# Substitutions in an antibody against a TusA family sulfurtransferase

The target, a TusA family sulfurtransferase from Acetobacteraceae: MQRINIAEMPPHDRAIDITGETCPMTFVRTRLALDSLPEGAILLVRLTGTDPRANVPRAAADQGHDLLDMFDLDDGSAVLVIRKGTA

The starting antibody Fv: VH: QVQLVQSGAEVKKPGASVKVSCKASGYKIRVFAINWMRQAPGQGLEWMGWIQQLINEIKYADKFQGRVTFTLDTSISTAYMELSRLRSDDTAVYYCARFFTLGGEPSNYWGQGTLVTVSS VL: DVVMTQSPLSLPVTLGQPASISCRSSQYLLDDDGDTYLHWYLQKPGQSPQLLIYKVSNRASGVPDRFSGSGSGTDFTLKISRVEAEDVGVYYCMQSSDDTLTFGQGTKLEIK

Predicted structure:
């Protein structure tokens, strides 16, 4: 686990930004990031838009990962916090 | 609408302990570290440490190691800071805070502060 | 723990003149992600601290462009190009690199 700035960020092993993506790349990039991580690892995903906000968490949960939180940022994007589940 | 609401002011005698609560709403308390700070009258801000439930870790600032204890009760979204063996120079306003700094401008929230007065 | 040292601790300034505040850390501030988590706050009288500059040089929303931050490694500077009456208060640098968070002692800015 990377210990980047625990005081100011959720602990995480990887962070990706998909705010520039549309379906299906939102799913593809998120899936690839999760596939690269061991069980129990934490992924932060920055995302935006009504569809990714609904669909990316749903897809991750359907794949057996834990949705720990999703919170809004001031610029209208959100950060989704995912714990890698069993493959 | 993240909000941190702290318990009320306390008056304590030297040698006693104080336990300050910090109730979080609008986010999942276990995901972020809860930071504790204090500010004595006319003095600067002092970081006391953080508690991070997600990784089950606590960090205490060196100055407070051995006198401060942080706990969480996630069932009621509340963090606690207990400071023991109080001295008069522990008189201060105590703050909890949640910080977030990723990608852009920080998203930071402070509790309203809890005045702890230590006097005989 | 990382120690943050500010100078000066007291800064009387003539209205309209520039001001500069120095902040030095006891450890090199560069996180594993390549960012430097060094921030500047202003605490106006009777108020909570307000963010001015984040990650060395980025102004927070609503902060006038007369405020600027610079530096790297262990040495950081906050500059005010033209001090106004509303700038009175105590300025803090704060680092949050690694797993600690520490403040400088504060610099009290006053109008002469």
């Amino acid at each position: 686990m990377q210990r980047i700035n625990i005081a100011e960020m959720p602990p995480h092993d990887r962070a990706i930004d998909i705010t520039g993506e549309t379906c299906p790349m939102t799913f593809v990039r998120t899936r690839l990031a999760l596939d690269s991580l061991p069980e129990g690892a934490i992924l932060l995903v920055r995302l935006t838009g009504t569809d990714p906000r609904a669909n990316v968490p749903r897809a991750a949960a359907d794949q057996g990962h834990d949705l720990l939180d999703m919170f809004d940022l001031d610029d209208g994007s959100a950060v989704l916090v995912i714990r890698k589940g069993t493959a | 609408q993240v909000q941190l609401v702290q318990s009320g002011a306390e008056v304590k005698k030297p040698g006693a302990s104080v336990k300050v609560s910090c109730k979080a709403s609008g986010y999942k308390i276990r995901v972020f570290a809860i930071n504790w700070m204090r500010q004595a009258p006319g003095q600067g801000l002092e970081w006391m440490g953080w508690i991070q439930q997600l990784i089950n870790e606590i960090k205490y600032a060196d100055k407070f190691q051995g006198r401060v204890t942080f706990t969480l009760d996630t069932s009621i979204s509340t963090a606690y800071m207990e400071l023991s063996r109080l001295r008069s120079d522990d008189t201060a306003v105590y703050y909890c805070a949640r910080f977030f700094t990723l990608g852009g401008e920080p998203s930071n929230y402070w509790g309203q502060g809890t005045l702890v007065t230590v006097s005989s | 723990d990382v120690v943050m040292t500010q100078s000066p601790l007291s800064l009387p300034v003539t209205l309209g003149q520039p001001a500069s505040i120095s902040c030095r850390s006891s450890q090199y501030l560069l996180d594993d992600d390549g960012d430097t988590y060094l921030h500047w706050y202003l605490q106006k009288p009777g108020q909570s601290p307000q963010l001015l500059i984040y990650k060395v040089s980025n102004r927070a929303s609503g902060v006038p462009d007369r405020f600027s931050g610079s530096g790297s490694g262990t040495d950081f500077t906050l500059k005010i190009s033209r001090v106004e009456a509303e700038d009175v208060g105590v300025y803090y640098c704060m680092q949050s690199s690694d797993d600690t968070l520490t403040f400088g002692q504060g610099t009290k800015l006053e109008i002469k």

The site combines the target's N-terminal loop, Gln2 to Pro11, with neighbouring strands that carry Leu44, Asp69, Phe71, Leu73 and Val79. Antibody residues are marked HC (heavy chain) or LC (light chain) and numbered sequentially along each chain. All structures and binding effects described here are computed, and none has been measured.

Each variant is made from the running best, initially the starting design, and compared with it.

## 1. HC Trp50Glu

HC Trp50, in CDR-H2, rests against target Ile6 and Ala7. Can glutamate take its place?

The modelled interaction gets much weaker, and no reliable binding pose emerges. A small, charged side chain probably cannot cover these nonpolar residues as the indole does. Tryptophan stays.

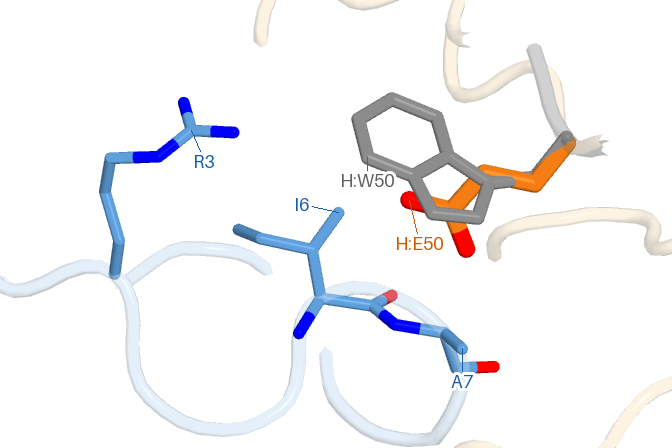
HC Trp50Glu laid onto the earlier pose, with the old side chain gray, the new one orange, and target Arg3, Ile6 and Ala7 blue. Throughout, dashed lines are the polar contacts of just the one model drawn; only those that persist from model to model count as bonds in the text.

## 2. HC Lys28His/HC Thr101Leu/LC Tyr37Trp

HC Lys28 touches target Asp69, HC Thr101 hydrogen-bonds to target Glu8, and LC Tyr37 meets target Asn5 and Met9. What happens when all three change?

The variant is less likely to bind, by the model, and is set aside. Its pose is uncertain. Losing the threonine hydroxyl may matter, but no substitution can be blamed individually.

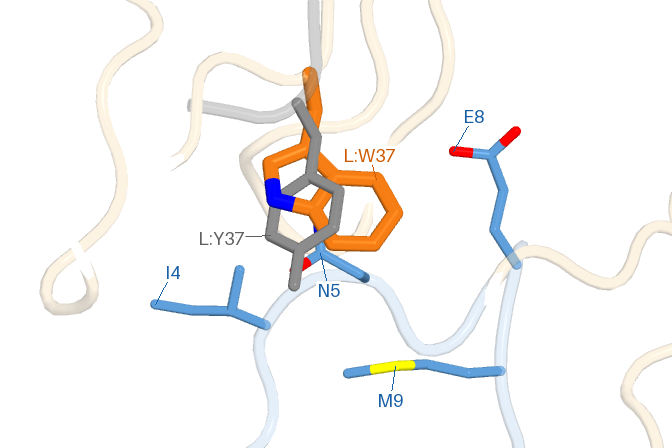
LC Tyr37Trp beside target Ile4, Asn5, Glu8 and Met9.

## 3. HC Phe100Ala

In CDR-H3, HC Phe100 lies against target Pro10, Phe71, Leu73 and Val79. Is a methyl group enough here?

Predicted binding becomes far less likely, so phenylalanine remains. The antibody cannot be placed with confidence, plausibly because alanine leaves a gap over this hydrophobic patch.

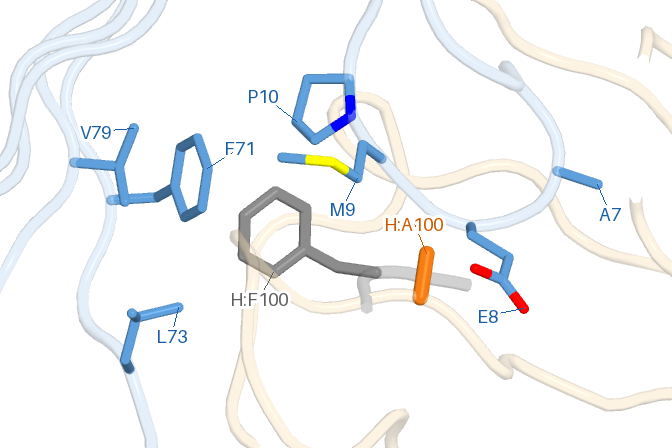
HC Phe100Ala near target Pro10, Phe71, Leu73 and Val79.

## 4. HC Asn35Thr

HC Asn35, in CDR-H1, hydrogen-bonds to the backbone of target Ala7. How does another small polar residue fare?

Threonine greatly weakens the modelled interaction and is dropped. No dependable pose results, but its shorter, branched side chain may be unable to reach that backbone.

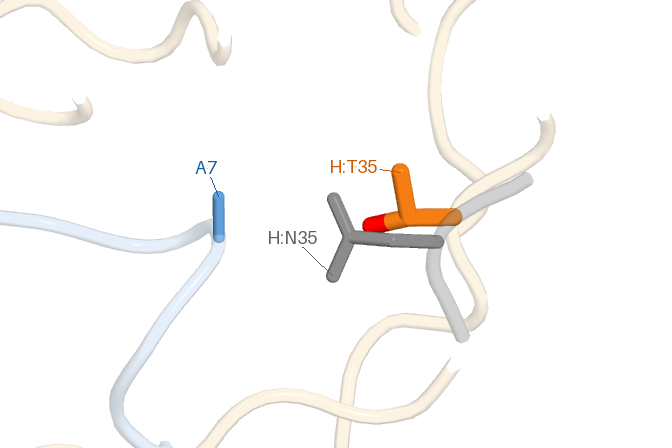
HC Asn35Thr beside target Ala7.

## 5. HC Leu102Phe

HC Leu102, in CDR-H3, touches target Met9. What does an aromatic ring do here?

The modelled interaction gets stronger, and this variant becomes the running best. Phenylalanine keeps target Met9 and reaches Ala15, Leu44, Arg46 and Val79. Covering this largely nonpolar strand surface seems to outweigh a lost contact between LC Tyr37 and target Met9.

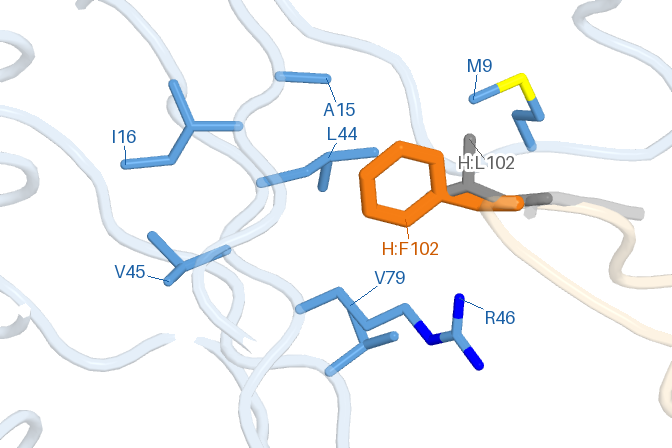
HC Leu102Phe among target Met9, Ala15, Leu44, Arg46 and Val79.

## 6. HC Lys28Asn

HC Lys28, in CDR-H1, sits against target Asp69. Does its positive charge matter?

By the model, binding is about as likely as before, and lysine is retained. Asparagine also touches target Asp69, although HC Leu54 loses target Leu68. The charge appears to contribute little in this design.

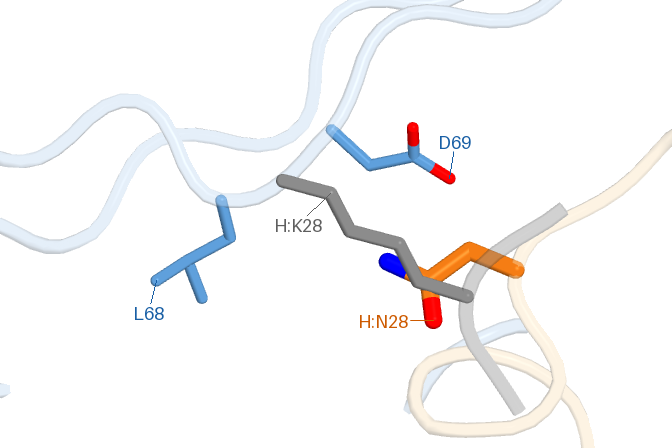
HC Lys28Asn near target Leu68 and Asp69.

## 7. HC Phe102Asn

HC Phe102 covers target Met9, Ala15, Leu44, Arg46 and Val79. Can an amide serve there?

This variant is far less likely to bind, by the model, and has no trustworthy pose. Asparagine is probably too small and polar for the patch, so the ring stays.

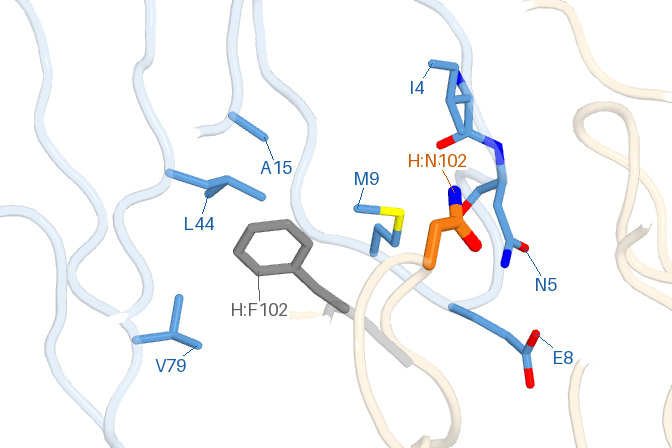
HC Phe102Asn laid onto the earlier pose, near target Met9, Ala15, Leu44 and Val79.

## 8. HC Thr101Gly

HC Thr101, in CDR-H3, nestles against target Glu8, and their backbones share a hydrogen bond. What follows from removing the side chain?

The modelled interaction weakens, and threonine is kept. Glycine preserves the backbone bond but loses the packing. Elsewhere, HC Leu54 leaves target Ile42, and LC Asp98 loses its backbone bond to target Asn5. Less packing and a more flexible loop could both contribute.

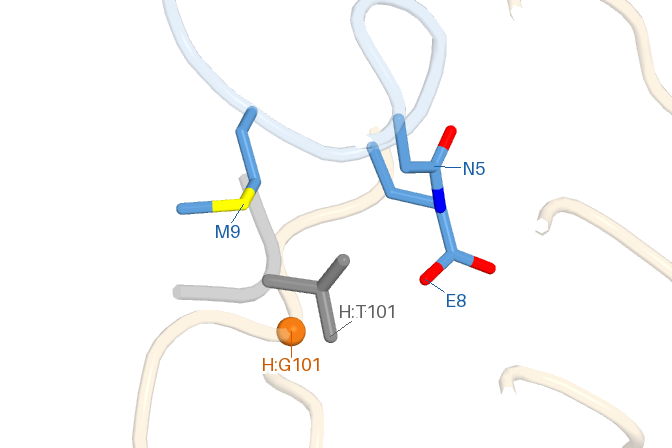
HC Thr101Gly beside target Asn5, Glu8 and Met9.

## 9. HC Val31Tyr

HC Val31, in CDR-H1, contacts target Pro10 and Asp69. How is a much larger side chain received?

The modelled interaction gets much stronger, making this the running best. Tyrosine keeps those contacts, adds target Phe71 and Val81, and hydrogen-bonds to Asp69. A ring with a polar tip seems well matched to a hydrophobic patch bordered by an acid. Among other shifts, HC Lys28 moves from target Asp69 to Phe71.

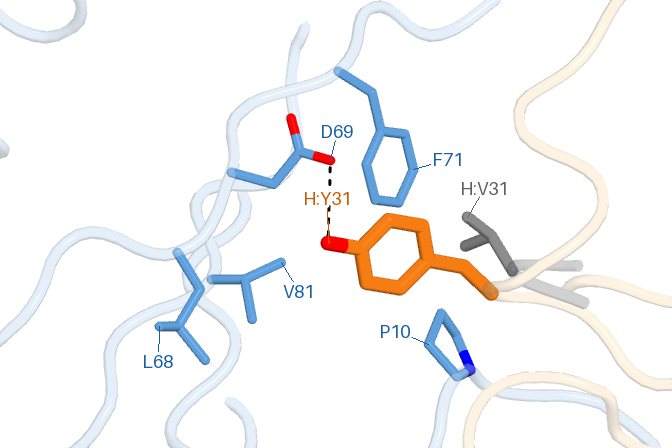
HC Val31Tyr, with the old binder laid onto the new pose, near target Pro10, Asp69, Phe71 and Val81.

## 10. HC Tyr31Leu

HC Tyr31 spans target Pro10, Phe71 and Val81 while bonding to Asp69. Would an aliphatic side chain do as well?

Leucine makes binding far less likely, by the model, and is not kept. It touches only target Asp69, without a hydrogen bond, which suggests that tyrosine's reach and hydroxyl are missed.

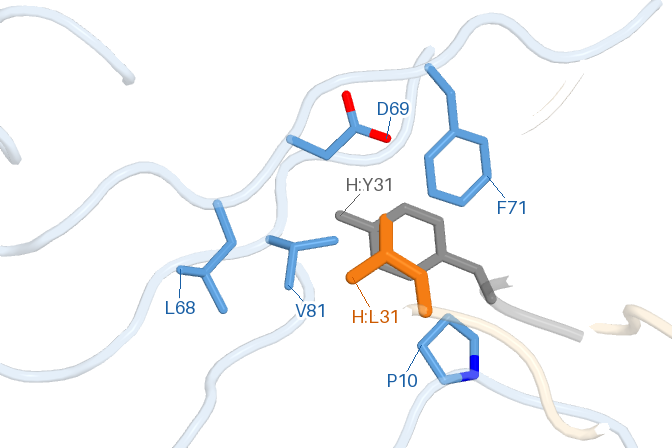
HC Tyr31Leu near target Pro10, Asp69, Phe71 and Val81.

## 11. HC Tyr31Trp

Tryptophan also offers a ring and a hydrogen-bond donor. Can it replace HC Tyr31 against target Pro10, Asp69, Phe71 and Val81?

The modelled interaction is much weaker, so tyrosine stays. Yet tryptophan touches the same residues and also bonds to target Asp69. A salt bridge from LC Asp33 to target Arg14 disappears, but the contacts do not clearly explain so large a drop.

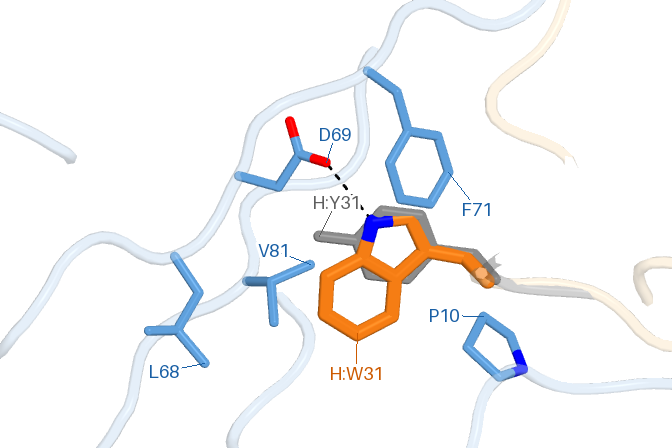
HC Tyr31Trp near target Pro10, Asp69, Phe71 and Val81.

## 12. HC Asn35Phe

HC Asn35 now lies against target Ala7 as well as bonding to its backbone. What if it becomes large and hydrophobic?

Binding is far less likely, by the model, and no convincing pose is found. The phenyl ring cannot form the hydrogen bond and may crowd the loop. Asparagine remains.

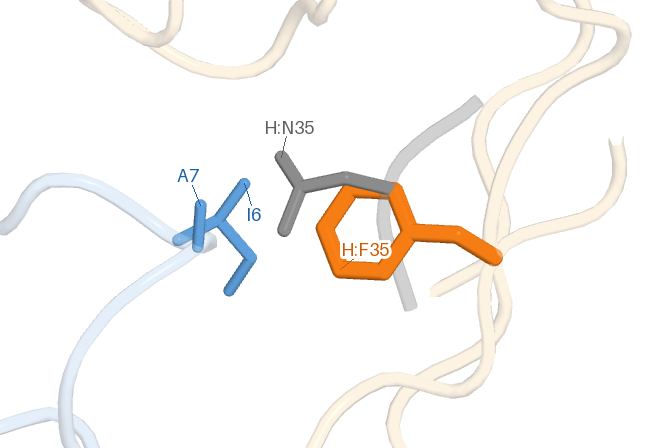
HC Asn35Phe beside target Ile6 and Ala7.

## 13. HC Asn35Met/HC Phe102Ile/LC Leu30Trp

HC Asn35 bonds to target Ala7, HC Phe102 covers target Met9 and the strands around Leu44, and LC Leu30 grazes target Gln2 and Ile4. How do three hydrophobic replacements fare?

Together they weaken the modelled interaction sharply and are discarded. The pose is unresolved. Losing the amide or the phenyl ring could be responsible, but the three effects cannot be separated.

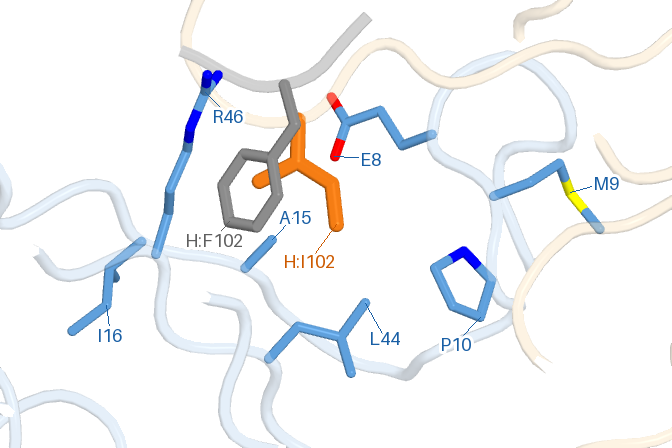
HC Phe102Ile among target Met9, Ala15, Ile16, Leu44 and Arg46.

## 14. HC Phe100Leu/LC Ser96Gly/LC Asp98Arg

HC Phe100 now contacts target Met9, Pro10 and Leu73. In CDR-L3, LC Ser96 hydrogen-bonds to target Glu8, and LC Asp98 shares a backbone bond with target Asn5. What does replacing them together do?

The variant is more likely to bind, by the model, and all three substitutions enter the running best. HC Leu100 touches only target Leu73, the LC Gly96 backbone bonds to target Asn5, and LC Arg98 brushes target Ile4 and Asn5. HC Ala33 also gains target Ile6. With several contacts lost, the reason for the gain is unclear, and no single substitution earns the credit.

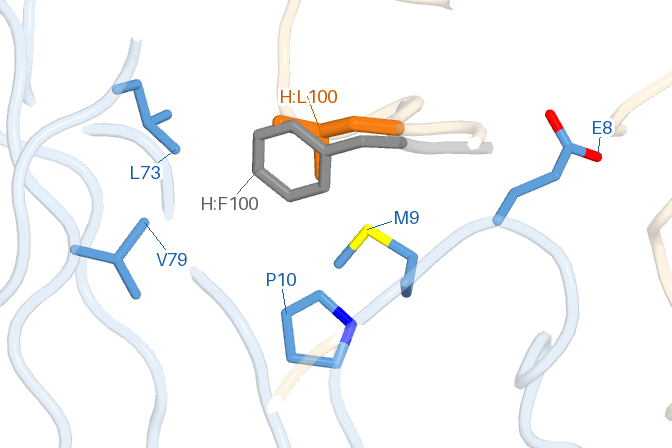
HC Phe100Leu near target Met9, Pro10, Leu73 and Val79.

## 15. HC Tyr31Phe/HC Phe102Tyr/HC Tyr109Arg

HC Tyr31 bonds to target Asp69, HC Phe102 covers the patch around target Leu44, and HC Tyr109, in CDR-H3, hydrogen-bonds to target Asp74. What comes of changing these aromatics?

The modelled interaction gets far weaker, leaving the running best unchanged. HC Phe31 touches only target Leu68 and Asp69, with no hydrogen bond. HC Tyr102 loses target Ile16, Asp17, Val45 and the backbone bond to Arg46, while HC Arg109 forms a salt bridge with target Asp74. Removing one hydroxyl and placing another on a nonpolar patch may both cost, though neither is tested alone.

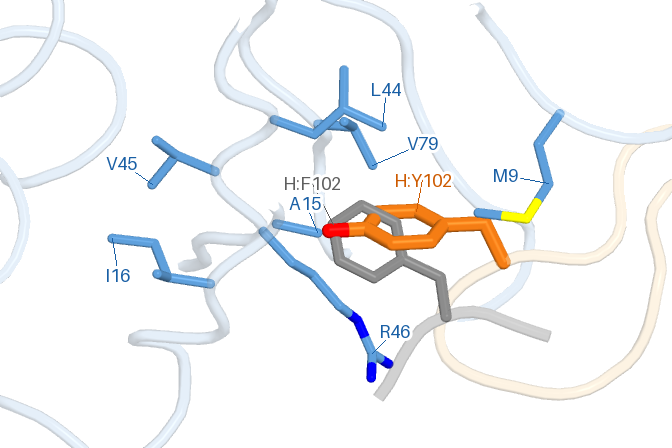
HC Phe102Tyr among target Met9, Ala15, Leu44, Arg46 and Val79.

## 16. LC Leu101Phe

LC Leu101, in CDR-L3, rests on target Ala7. How does phenylalanine fare at this position?

By the model, the variant is much less likely to bind, and leucine stays. It yields no reliable pose, perhaps because the ring cannot fit where HC Asn35 and HC Trp50 also meet target Ala7.

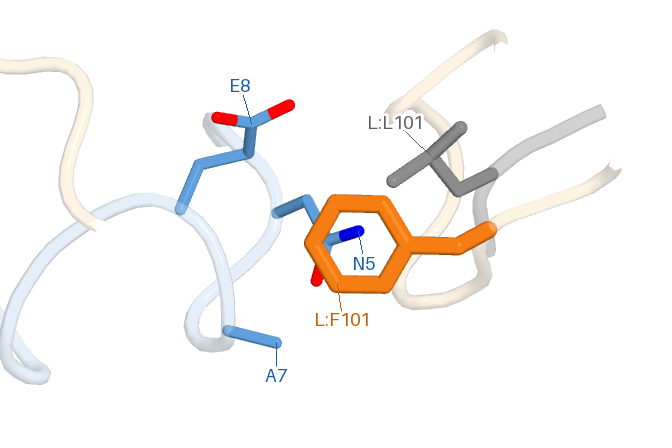
LC Leu101Phe beside target Asn5, Ala7 and Glu8.

## The overall best design

Variant 14 is the overall best, with a much stronger modelled interaction than the start. It carries HC Val31Tyr/HC Phe100Leu/HC Leu102Phe/LC Ser96Gly/LC Asp98Arg.

Its sequence: VH: QVQLVQSGAEVKKPGASVKVSCKASGYKIRYFAINWMRQAPGQGLEWMGWIQQLINEIKYADKFQGRVTFTLDTSISTAYMELSRLRSDDTAVYYCARFLTFGGEPSNYWGQGTLVTVSS VL: DVVMTQSPLSLPVTLGQPASISCRSSQYLLDDDGDTYLHWYLQKPGQSPQLLIYKVSNRASGVPDRFSGSGSGTDFTLKISRVEAEDVGVYYCMQGSRDTLTFGQGTKLEIK

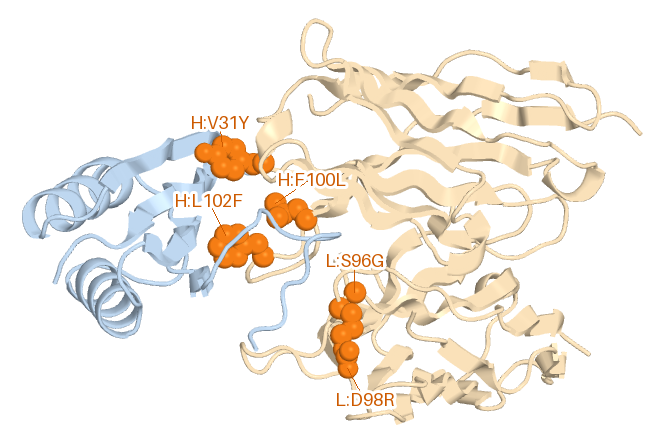
The final complex, with the target pale blue, the binder pale orange, and side chains that differ from the start as orange spheres.

## What this target wants from a binder

On the target's strands, the predictions favor two particular aromatics: tyrosine at HC 31, covering target Phe71 and Val81 while bonding to Asp69, and phenylalanine at HC 102, over target Ala15, Leu44 and Val79. HC 100 appears to need hydrophobic bulk against target Leu73, either phenylalanine or, alongside the LC substitutions, leucine.

Along the target's N-terminal loop, they favor keeping HC Asn35, HC Trp50 and LC Leu101 around target Ala7, and HC Thr101 against target Glu8. HC 28 seems more forgiving, accepting asparagine.

The predictions argue against shrinking the hydrophobic anchors to small or charged residues, adding bulk around target Ala7, and treating aromatic side chains as interchangeable.